# Side-chain changes at a nanobody interface with RimM

A methionine on one strand of the ribosome maturation factor RimM offers a binder two holds at once: a backbone open to hydrogen bonding and a flexible, nonpolar side chain. The site also takes in helical residues and several loops. Here the target is RimM from Actinomycetota, and the binder is a nanobody. All structures and outcomes are computed, and none is measured by experiment.

Target sequence: MKLLEVARIGKAHGLKGEVSVHLISNVSERVESGSVLYLKDEREMLVKSSKQHKQHHLVLFEGVESRTAADALVGELLFGLPIDDSEIMWAHELIGSSVLDGDGTTIGEVVAIETNPASDLLVLKGGAMIPLTFVVEQKDRMILVDIPHGLLEEGTNED

Starting nanobody: QVQLQESGGGLVQPGGSLRLSCAASGFTSSDYPTYWVRQAPEKGLEWVSTIIAGGSIIYYKDSVKGRFTVSRDNAKNTLYLQMNSLKPEDAAQYYCATLQSYPFYHRLYRGQGTQVTVSS

Folding the sequences together gives this model.
């Protein structure tokens, strides 16, 4: 996985697990809520909240909920994938997106991505599953799919 | 390193046939879902057909079902789209594509496409 150095974790802040994050590049979008960053060992760091404070950001990461957990991260480099690669569908951008069919009808909301050897799947609220190969456009928390008739009727692939 | 290269496009009359090829390199195409999409001028991408990893299931868009057939030659690492009974509405730039899964994202790989023109 090609990762770019994008920030460094400074000091822990407060008692709730916030850390200061100092951007190495000028791309402040990297630390917005919902962004995914990585540690050197490629462990995922999901941004829960971020606020700008002078020349750095105060960031709370998912799973970092104490001063002790925050202190363990001090000095770590944060990495990210290239932002402008239109060929990348980020898991954190897919989850929570609305799925629409070719007529513009909302099919549902993505709640998970399920790994499947045949094709990875969008899992919708309510349990419907759509292979990612049917995605034709992804933008602005909307996913447009073009699916064969009857795919979402789980009893229709009988014989 | 992952690359897909389409070929076999051209000009045909309505009712004619073409066979498109998609040569894959840098990965084993039978290990990933592979699919055909097309784009007519000034229109969005339209999904055409998908062969899943392992090749046991093939999906077709309803408008091409019965006319188009996807196949794969694993020895040549090549996907084919046999297009029969072509209609003017099938004219488009045809792309083959594959999606590869990574821990935090999926990456689309797509060739440069090959043009299919259907003229009466």
């Amino acid at each position: 996985m090609k990762l770019l150095e994008v920030a460094r974790i400074g000091k822990a802040h407060g008692l709730k697990g916030e850390v200061s994050v100092h951007l190495i590049s000028n791309v402040s979008e990297r630390v917005e809520s919902g962004s995914v960053l990585y540690l050197k060992d490629e462990r995922e760091m999901l941004v829960k909240s971020s606020k700008q404070h002078k020349q750095h950001h105060l960031v709370l990461f998912e799973g970092v909920e104490s001063r002790t957990a925050a202190d363990a991260l001090v000095g770590e480099l944060l990495f990210g994938l290239p932002i402008d690669d239109s060929e990348i569908m980020w898991a954190h951008e897919l989850i929570g997106s609305s799925v629409l069919d070719g007529d513009g009808t909302t099919i549902g909301e993505v709640v998970a991505i399920e790994t499947n050897p045949a094709s990875d799947l969008l899992v919708l609220k309510g349990g419907a599953m759509i292979p990612l190969t049917f995605v034709v456009e992804q933008k602005d928390r909307m996913i447009l799919v073009d699916i064969p008739h009857g795919l979402l009727e789980e009893g229709t692939n009988e014989d | 390193q992952v690359q897909l290269q389409e070929s076999g496009g051209g000009l045909v009359q309505p009712g004619g046939s073409l066979r498109l090829s998609c040569a894959a390199s840098g990965f084993t195409s039978s290990d990933y879902p592979t699919y055909w999409v097309r784009q007519a001028p000034e229109k969005g991408l339209e999904w055409v057909s998908t062969i899943i990893a392992g090749g046991s299931i093939i999906y077709y868009k309803d408008s091409v079902k019965g006319r188009f057939t996807v196949s794969r030659d694993n020895a040549k690492n090549t996907l084919y789209l046999q297009m029969n009974s072509l209609k003017p509405e099938d004219a488009a730039q045809y792309y083959c594509a594959t999606l590869q899964s990574y821990p935090f994202y999926h990456r689309l790989y797509r060739g440069q496409g090959t043009q299919v023109t259907v003229s009466s």

Numbering is sequential along each chain and follows no antibody scheme. At the start, the nanobody's third binding loop, CDR3, lies along target residues Glu87 to Ala91. CDR1 and CDR2 meet the target's Ala118, Ser119, Thr133 and Phe134, while the framework reaches its Asp146 and Pro148.

## 1. Positions 99 and 106

The first mutant has methionine in place of Leu99 and tyrosine in place of His106. Both original CDR3 residues touch target Met89 and Leu132, and the histidine hydrogen-bonds to Asp120 and the Met89 backbone.

The mutant is predicted to bind better, and both changes are carried forward. The binder shifts, losing polar links at Ser101 and Arg107. Met99 has the same partners as the leucine, whereas Tyr106 keeps the histidine's contacts and adds target Leu94 and Ile113. The longer aromatic side chain plausibly buries more nonpolar surface, although neither change is tested alone.

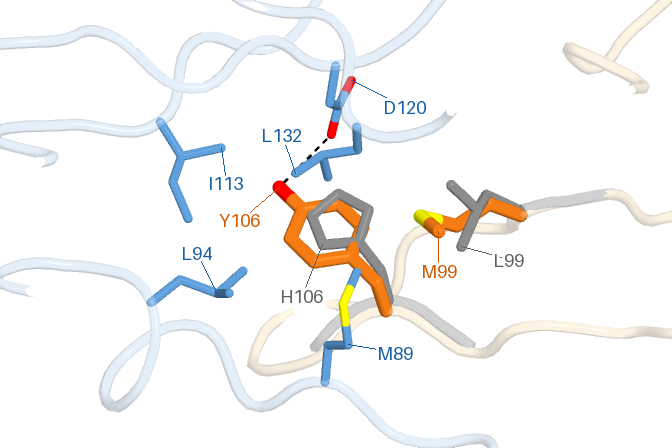
Methionine in place of Leu99 and tyrosine in place of His106, with old side chains gray, new ones orange, and target Met89, Leu94, Ile113, Asp120 and Leu132 blue. Each close-up shows one of several predicted models, with close polar atoms joined by dashes; the discussion ignores those that don't recur across predictions.

## 2. Positions 52 and 105

Tyrosine in place of Ile52 is combined with asparagine in place of Tyr105. The isoleucine, in CDR2, rests against target Ala118, and Tyr105, in CDR3, against Ile88 and Trp90.

The modelled interface deteriorates relative to the best design so far. Tyr52 and Asn105 gain hydrogen bonds to target Thr133 and Asn26, respectively, but the binder moves and its Ala53 loses hold of target Ala118. That loss may outweigh the new bonds.

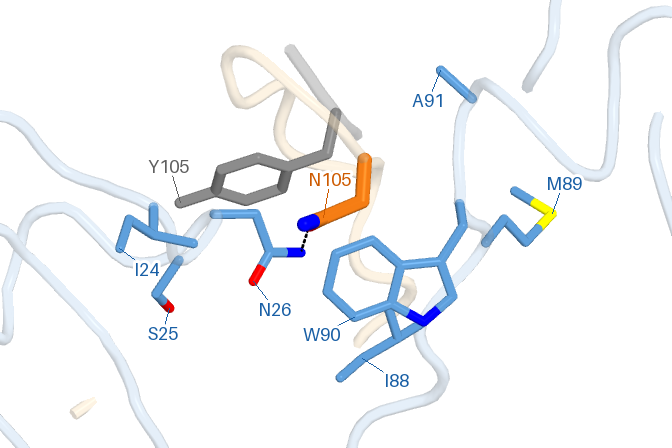
Asparagine in place of Tyr105, near target Asn26, Ile88 and Trp90.

## 3. Positions 102 and 106

This mutant carries tryptophan in place of Tyr102, a CDR3 residue without a lasting target contact, and serine in place of Tyr106, which sits among target Met89, Leu94, Ile113, Asp120 and Leu132.

It is predicted to bind worse. Trp102 finds no regular partner, and Ser106 retains only the backbone bond to Met89. Serine is probably too short to replace the ring, though the tryptophan may share the blame.

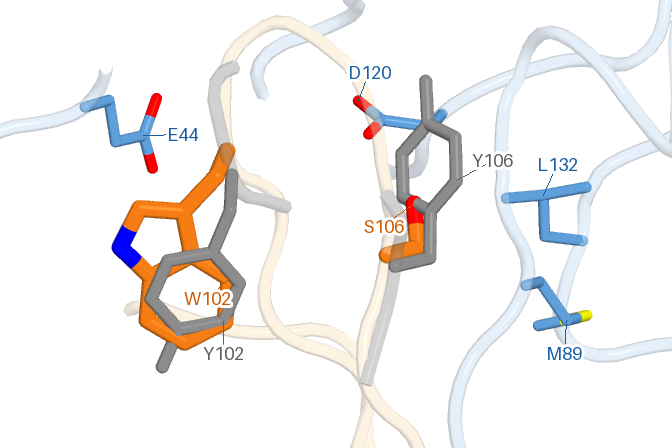
Tryptophan in place of Tyr102 and serine in place of Tyr106, with target Glu44, Met89, Asp120 and Leu132.

## 4. Position 102

Glycine in place of Tyr102 removes a side chain that has no consistent partner on the target.

The change is predicted to destabilize the complex. Glycine has no such partner either, so contacts do not explain the result. Its freer backbone may make CDR3 harder to hold in shape.

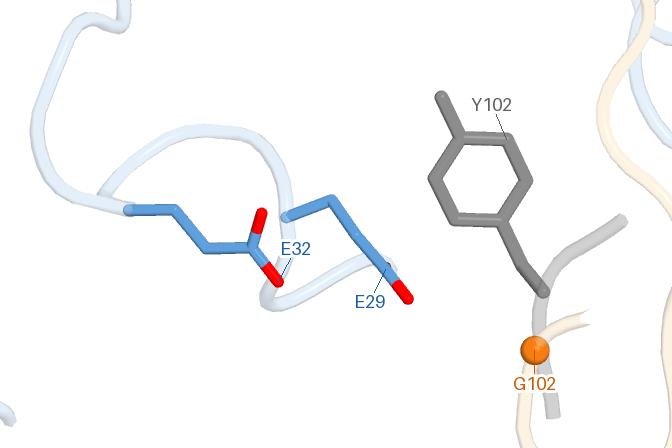
Glycine in place of Tyr102, with target Glu29 and Glu32.

## 5. Position 35

In CDR1, threonine goes in place of Tyr35, which leans on target Thr133.

By the score, the mutant is inferior. Thr35 hydrogen-bonds to Thr133, including its backbone, but binder Pro33 parts from target Ser119 and Thr133. The ring's bulk seems to matter more than these polar bonds, which must compete with water.

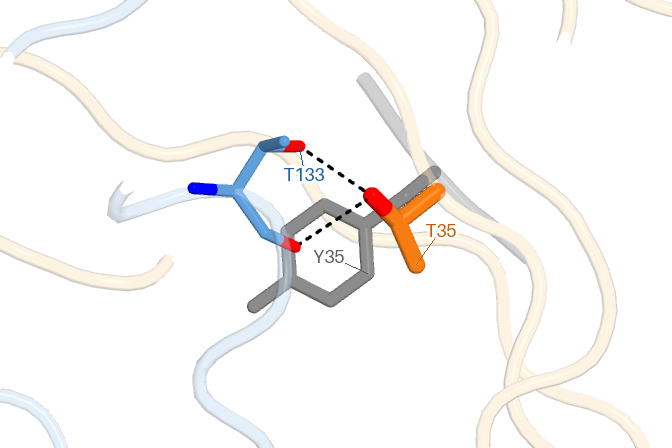
Threonine in place of Tyr35, beside target Thr133.

## 6. Positions 105 and 106

Lysine in place of Tyr105 accompanies valine in place of Tyr106. The first tyrosine covers target Ile88 and Trp90, and the second joins the nonpolar cluster around Met89 and bonds to Asp120.

Predicted binding is far worse. The binder cannot be placed reliably, so no new contacts can be described. Losing adjacent rings may leave too little to anchor CDR3.

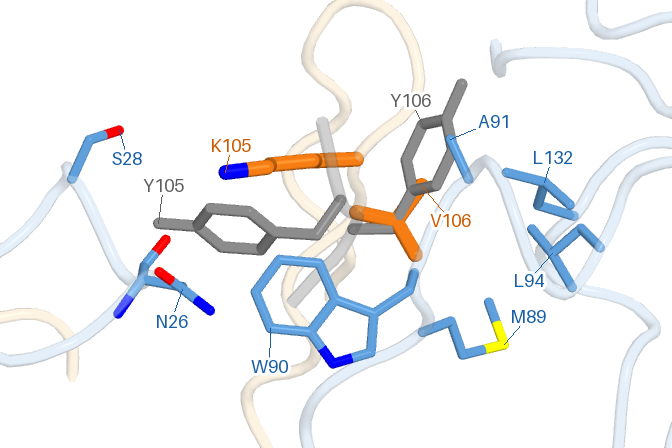
Lysine in place of Tyr105 and valine in place of Tyr106, overlaid on the earlier pose near target Met89, Trp90, Leu94 and Leu132.

## 7. Position 52

The single change here is glutamate in place of Ile52, the CDR2 residue lying against target Ala118.

The modelled interface improves, and this becomes the best design so far. Glu52 touches both Ala118 and Ser119, with no salt bridge evident. The earlier Tyr52 also reaches Ser119, so that contact is at most a partial explanation. A slender side chain with a polar tip may fit this loop without displacing the binder.

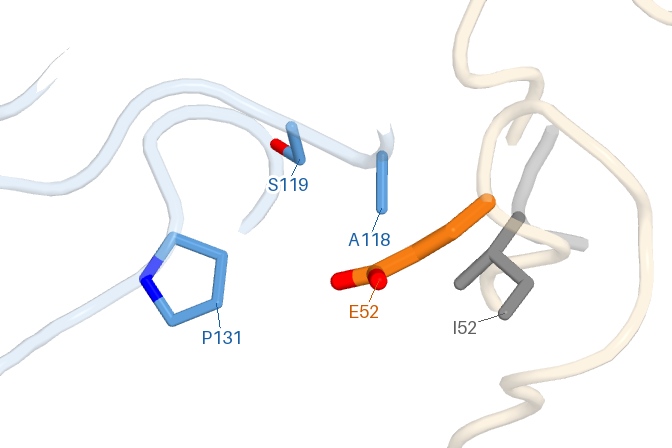
Glutamate in place of Ile52, with target Ala118, Ser119 and Pro131.

## 8. Position 105

Alanine in place of Tyr105 trims the side chain that meets target Ile88 and Trp90.

Predicted binding is about the same, and the tyrosine stays. Ala105 still touches Trp90 but no longer Ile88. Elsewhere, binder Tyr102 gains target Leu81 and Pro82, Pro103 gains Leu3, and Tyr59 loses Leu151. The ring appears dispensable, perhaps because its neighbours compensate.

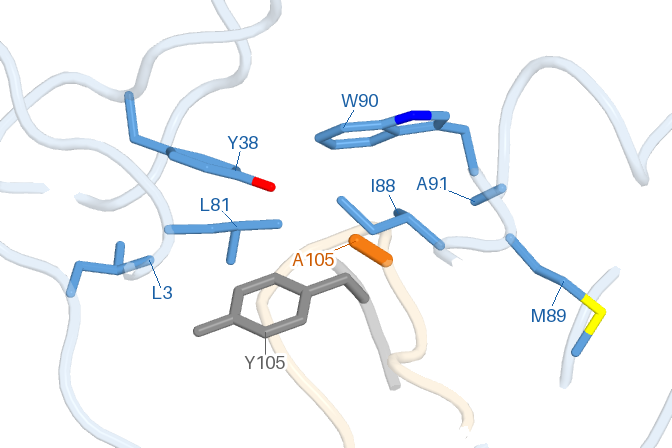
Alanine in place of Tyr105, with target Leu3, Leu81, Ile88 and Trp90.

## 9. Positions 59 and 104

Asparagine in place of Tyr59 is paired with arginine in place of Phe104. The CDR2 tyrosine contacts target Phe134 and Leu151. The CDR3 phenylalanine lies against Trp90 and makes a backbone hydrogen bond with Ala91.

Together the changes are predicted to destabilize the complex. The binder repositions, Asn59 only grazes Phe134, and Arg104 keeps just the backbone bond. Lost aromatic packing is a likely cause, but this mutant cannot apportion it.

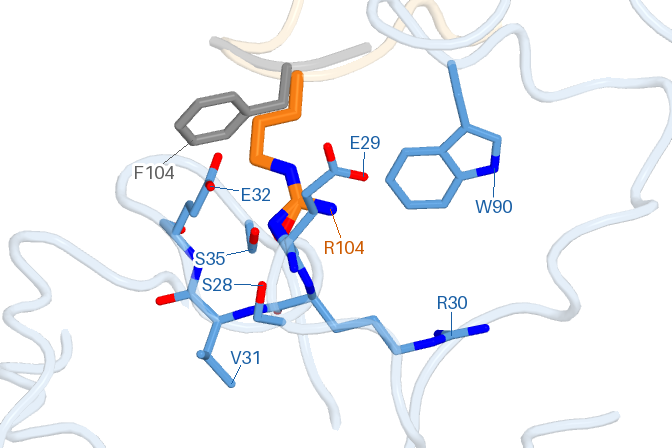
Arginine in place of Phe104, with target Glu29, Glu32 and Trp90.

## 10. Positions 106 and 107

CDR3 receives tryptophan in place of Tyr106 and phenylalanine in place of Arg107. The tyrosine occupies the cluster around target Met89, and the arginine touches Ile88.

The modelled interface deteriorates sharply. Trp106 keeps the tyrosine's partners and adds Ala91, while Phe107 touches Glu87 and Ile88, so contacts alone do not account for the decline. The binder does shift, which could reflect crowding by the larger ring. Removing a positive charge near acidic Glu87 may also cost something.

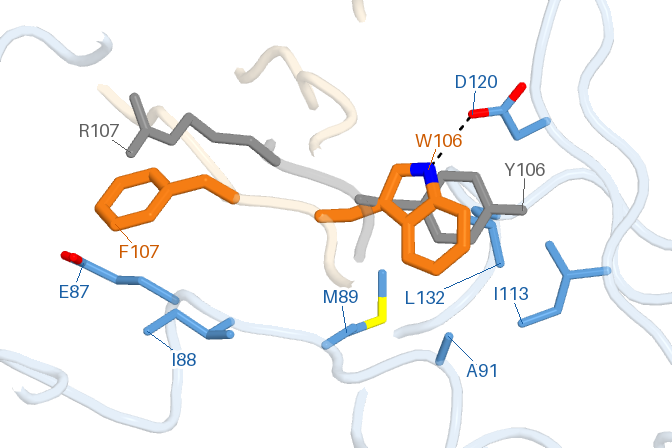
Tryptophan in place of Tyr106 and phenylalanine in place of Arg107, with target Glu87, Ile88, Met89, Ala91 and Asp120.

## 11. Position 59

Asparagine in place of Tyr59 now appears alone, replacing the ring that spans target Phe134 and Leu151.

This mutant is far inferior by the score. Asn59 touches Phe134 but misses Leu151, and a small polar amide is probably a poor cover for this hydrophobic patch. The milder decline in mutant 9 suggests that Arg104 offsets some of the harm there.

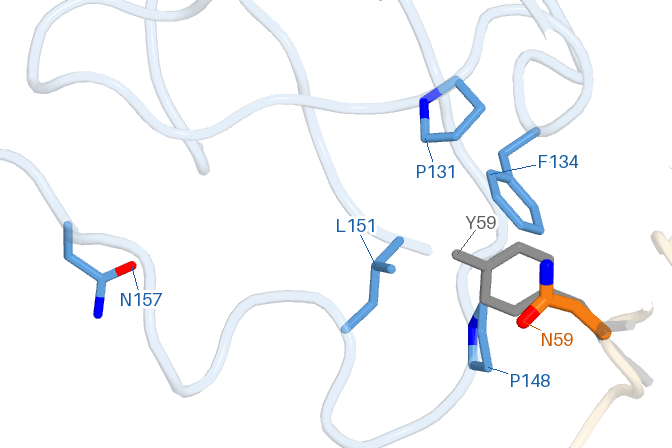
Asparagine in place of Tyr59, with target Phe134, Pro148 and Leu151.

## 12. Positions 35 and 105

This mutant has glutamine in place of Tyr35, a partner of target Thr133, and valine in place of Tyr105, a partner of Ile88 and Trp90.

It is predicted to bind much worse. Gln35 merely brushes Thr133 and Val135, and Val105 meets Leu81 and Trp90. The binder moves, and its Glu52 and Ala53 lose interactions with target Ala118. Since position 105 tolerates alanine, suspicion falls on the loss of Tyr35, although branched valine may contribute.

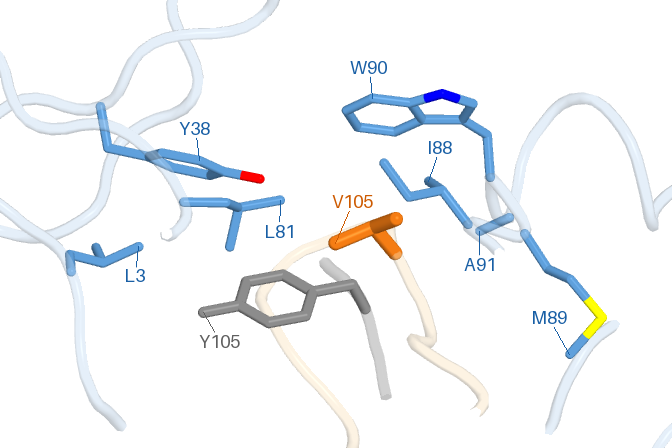
Valine in place of Tyr105, with target Leu81, Ile88 and Trp90.

## 13. Positions 53 and 102

Leucine in place of Ala53 comes with glycine in place of Tyr102. The CDR2 alanine touches target Ala118 and bonds to it backbone to backbone, while the tyrosine has no persistent contact.

The result is inferior by the score. Leu53 contacts Pro117 and Ala118, but the backbone bond is gone. Because the glycine is unfavorable by itself in mutant 4, the leucine's own effect remains uncertain.

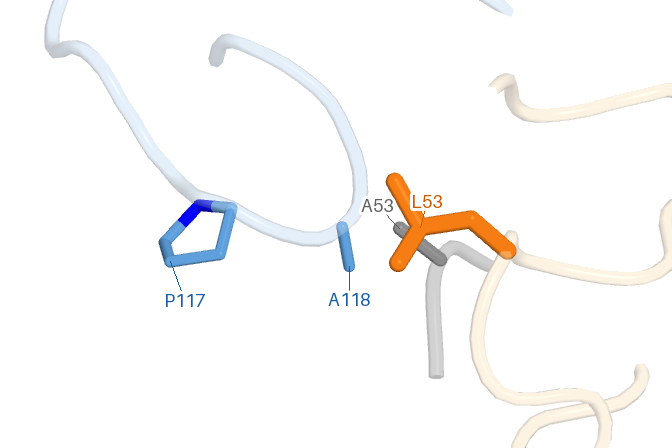
Leucine in place of Ala53, beside target Pro117 and Ala118.

## 14. Position 33

Leucine in place of Pro33 alters a CDR1 residue that touches both Ser119 and Thr133 of the target.

The change is predicted to destabilize the complex greatly. Leu33 keeps both partners, yet binder Ala53 loses target Ala118 and binder Tyr59 loses Leu151. Compact, rigid proline probably allows the adjacent CDR2 to seat closely.

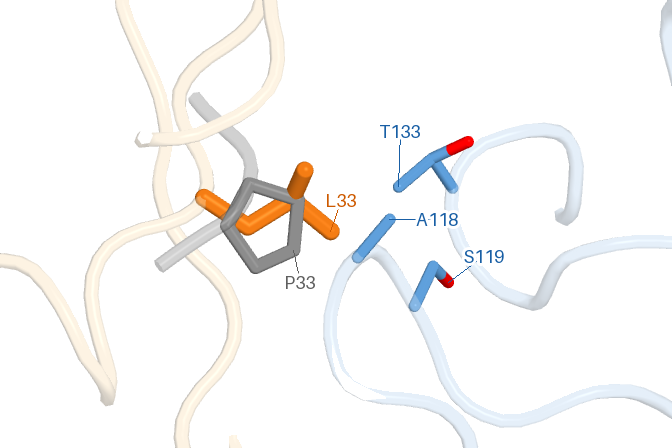
Leucine in place of Pro33, with target Ala118, Ser119 and Thr133.

## 15. Positions 99 and 108

Leucine returns in place of Met99, together with valine in place of Leu108. The methionine touches target Met89 and Leu132. Leu108, also in CDR3, touches Glu87 and Met89 and bonds to the Glu87 backbone.

The mutant is superior by the score, and both changes are kept. Leu99 now meets Leu132 and Thr133, while Val108 retains only the backbone bond. Contacts offer no clear reason for the gain. Valine's preference for extended backbones may help the strand pairing, but neither change is isolated.

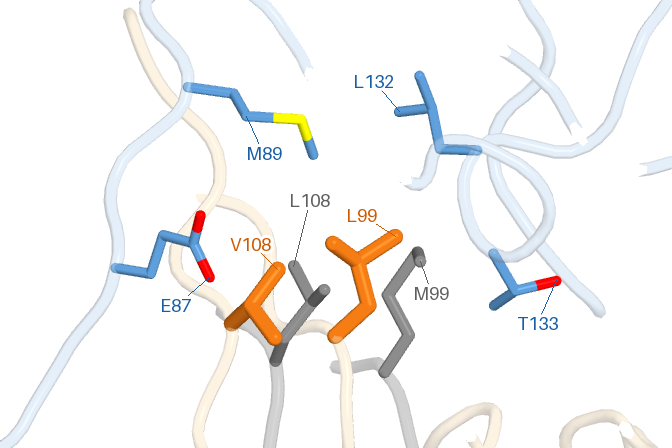
Leucine in place of Met99 and valine in place of Leu108, with target Glu87, Met89, Leu132 and Thr133.

## What the site asks of a binder

Mutant 15 is the best design overall, differing from the start by Glu52, Tyr106 and Val108. It is predicted to bind far better than the starting nanobody, with moderate confidence in the modelled interface.

Final sequence: QVQLQESGGGLVQPGGSLRLSCAASGFTSSDYPTYWVRQAPEKGLEWVSTIEAGGSIIYYKDSVKGRFTVSRDNAKNTLYLQMNSLKPEDAAQYYCATLQSYPFYYRVYRGQGTQVTVSS

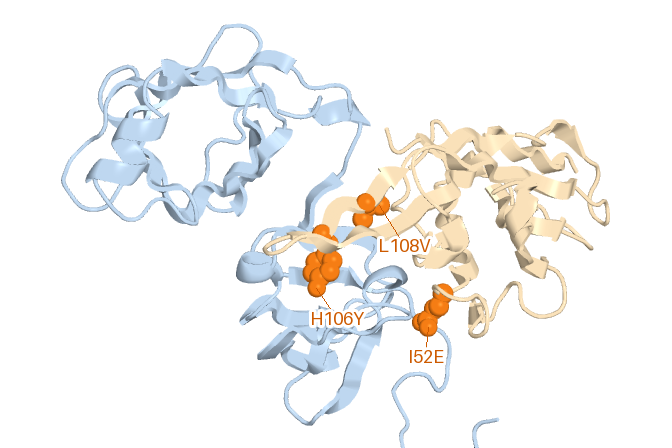
The final complex, with the target pale blue, the binder pale orange and the side chains that differ from the start as orange spheres.

The predictions favor a CDR3 whose backbone bonds to target Glu87, Met89 and Ala91. Tyrosine suits binder position 106, where it reaches the nonpolar cluster and bonds to target Asp120. Leu99 and Val108 are favored as a pair, and position 105 accepts alanine as well as tyrosine.

Elsewhere, the predictions favor binder tyrosines at 35, against target Thr133, and at 59, against Phe134 and Leu151. At the target's Ala118 loop, they favor proline at binder position 33, glutamate at 52 and an intact backbone bond from Ala53.

They argue against smaller polar residues at 35 and 59, leucine at 33 and glycine at 102. Serine, valine and tryptophan at 106 also fare poorly, though each appears only beside another change. Added contacts are best treated with caution when they come at the expense of the binder's hold on the Ala118 loop.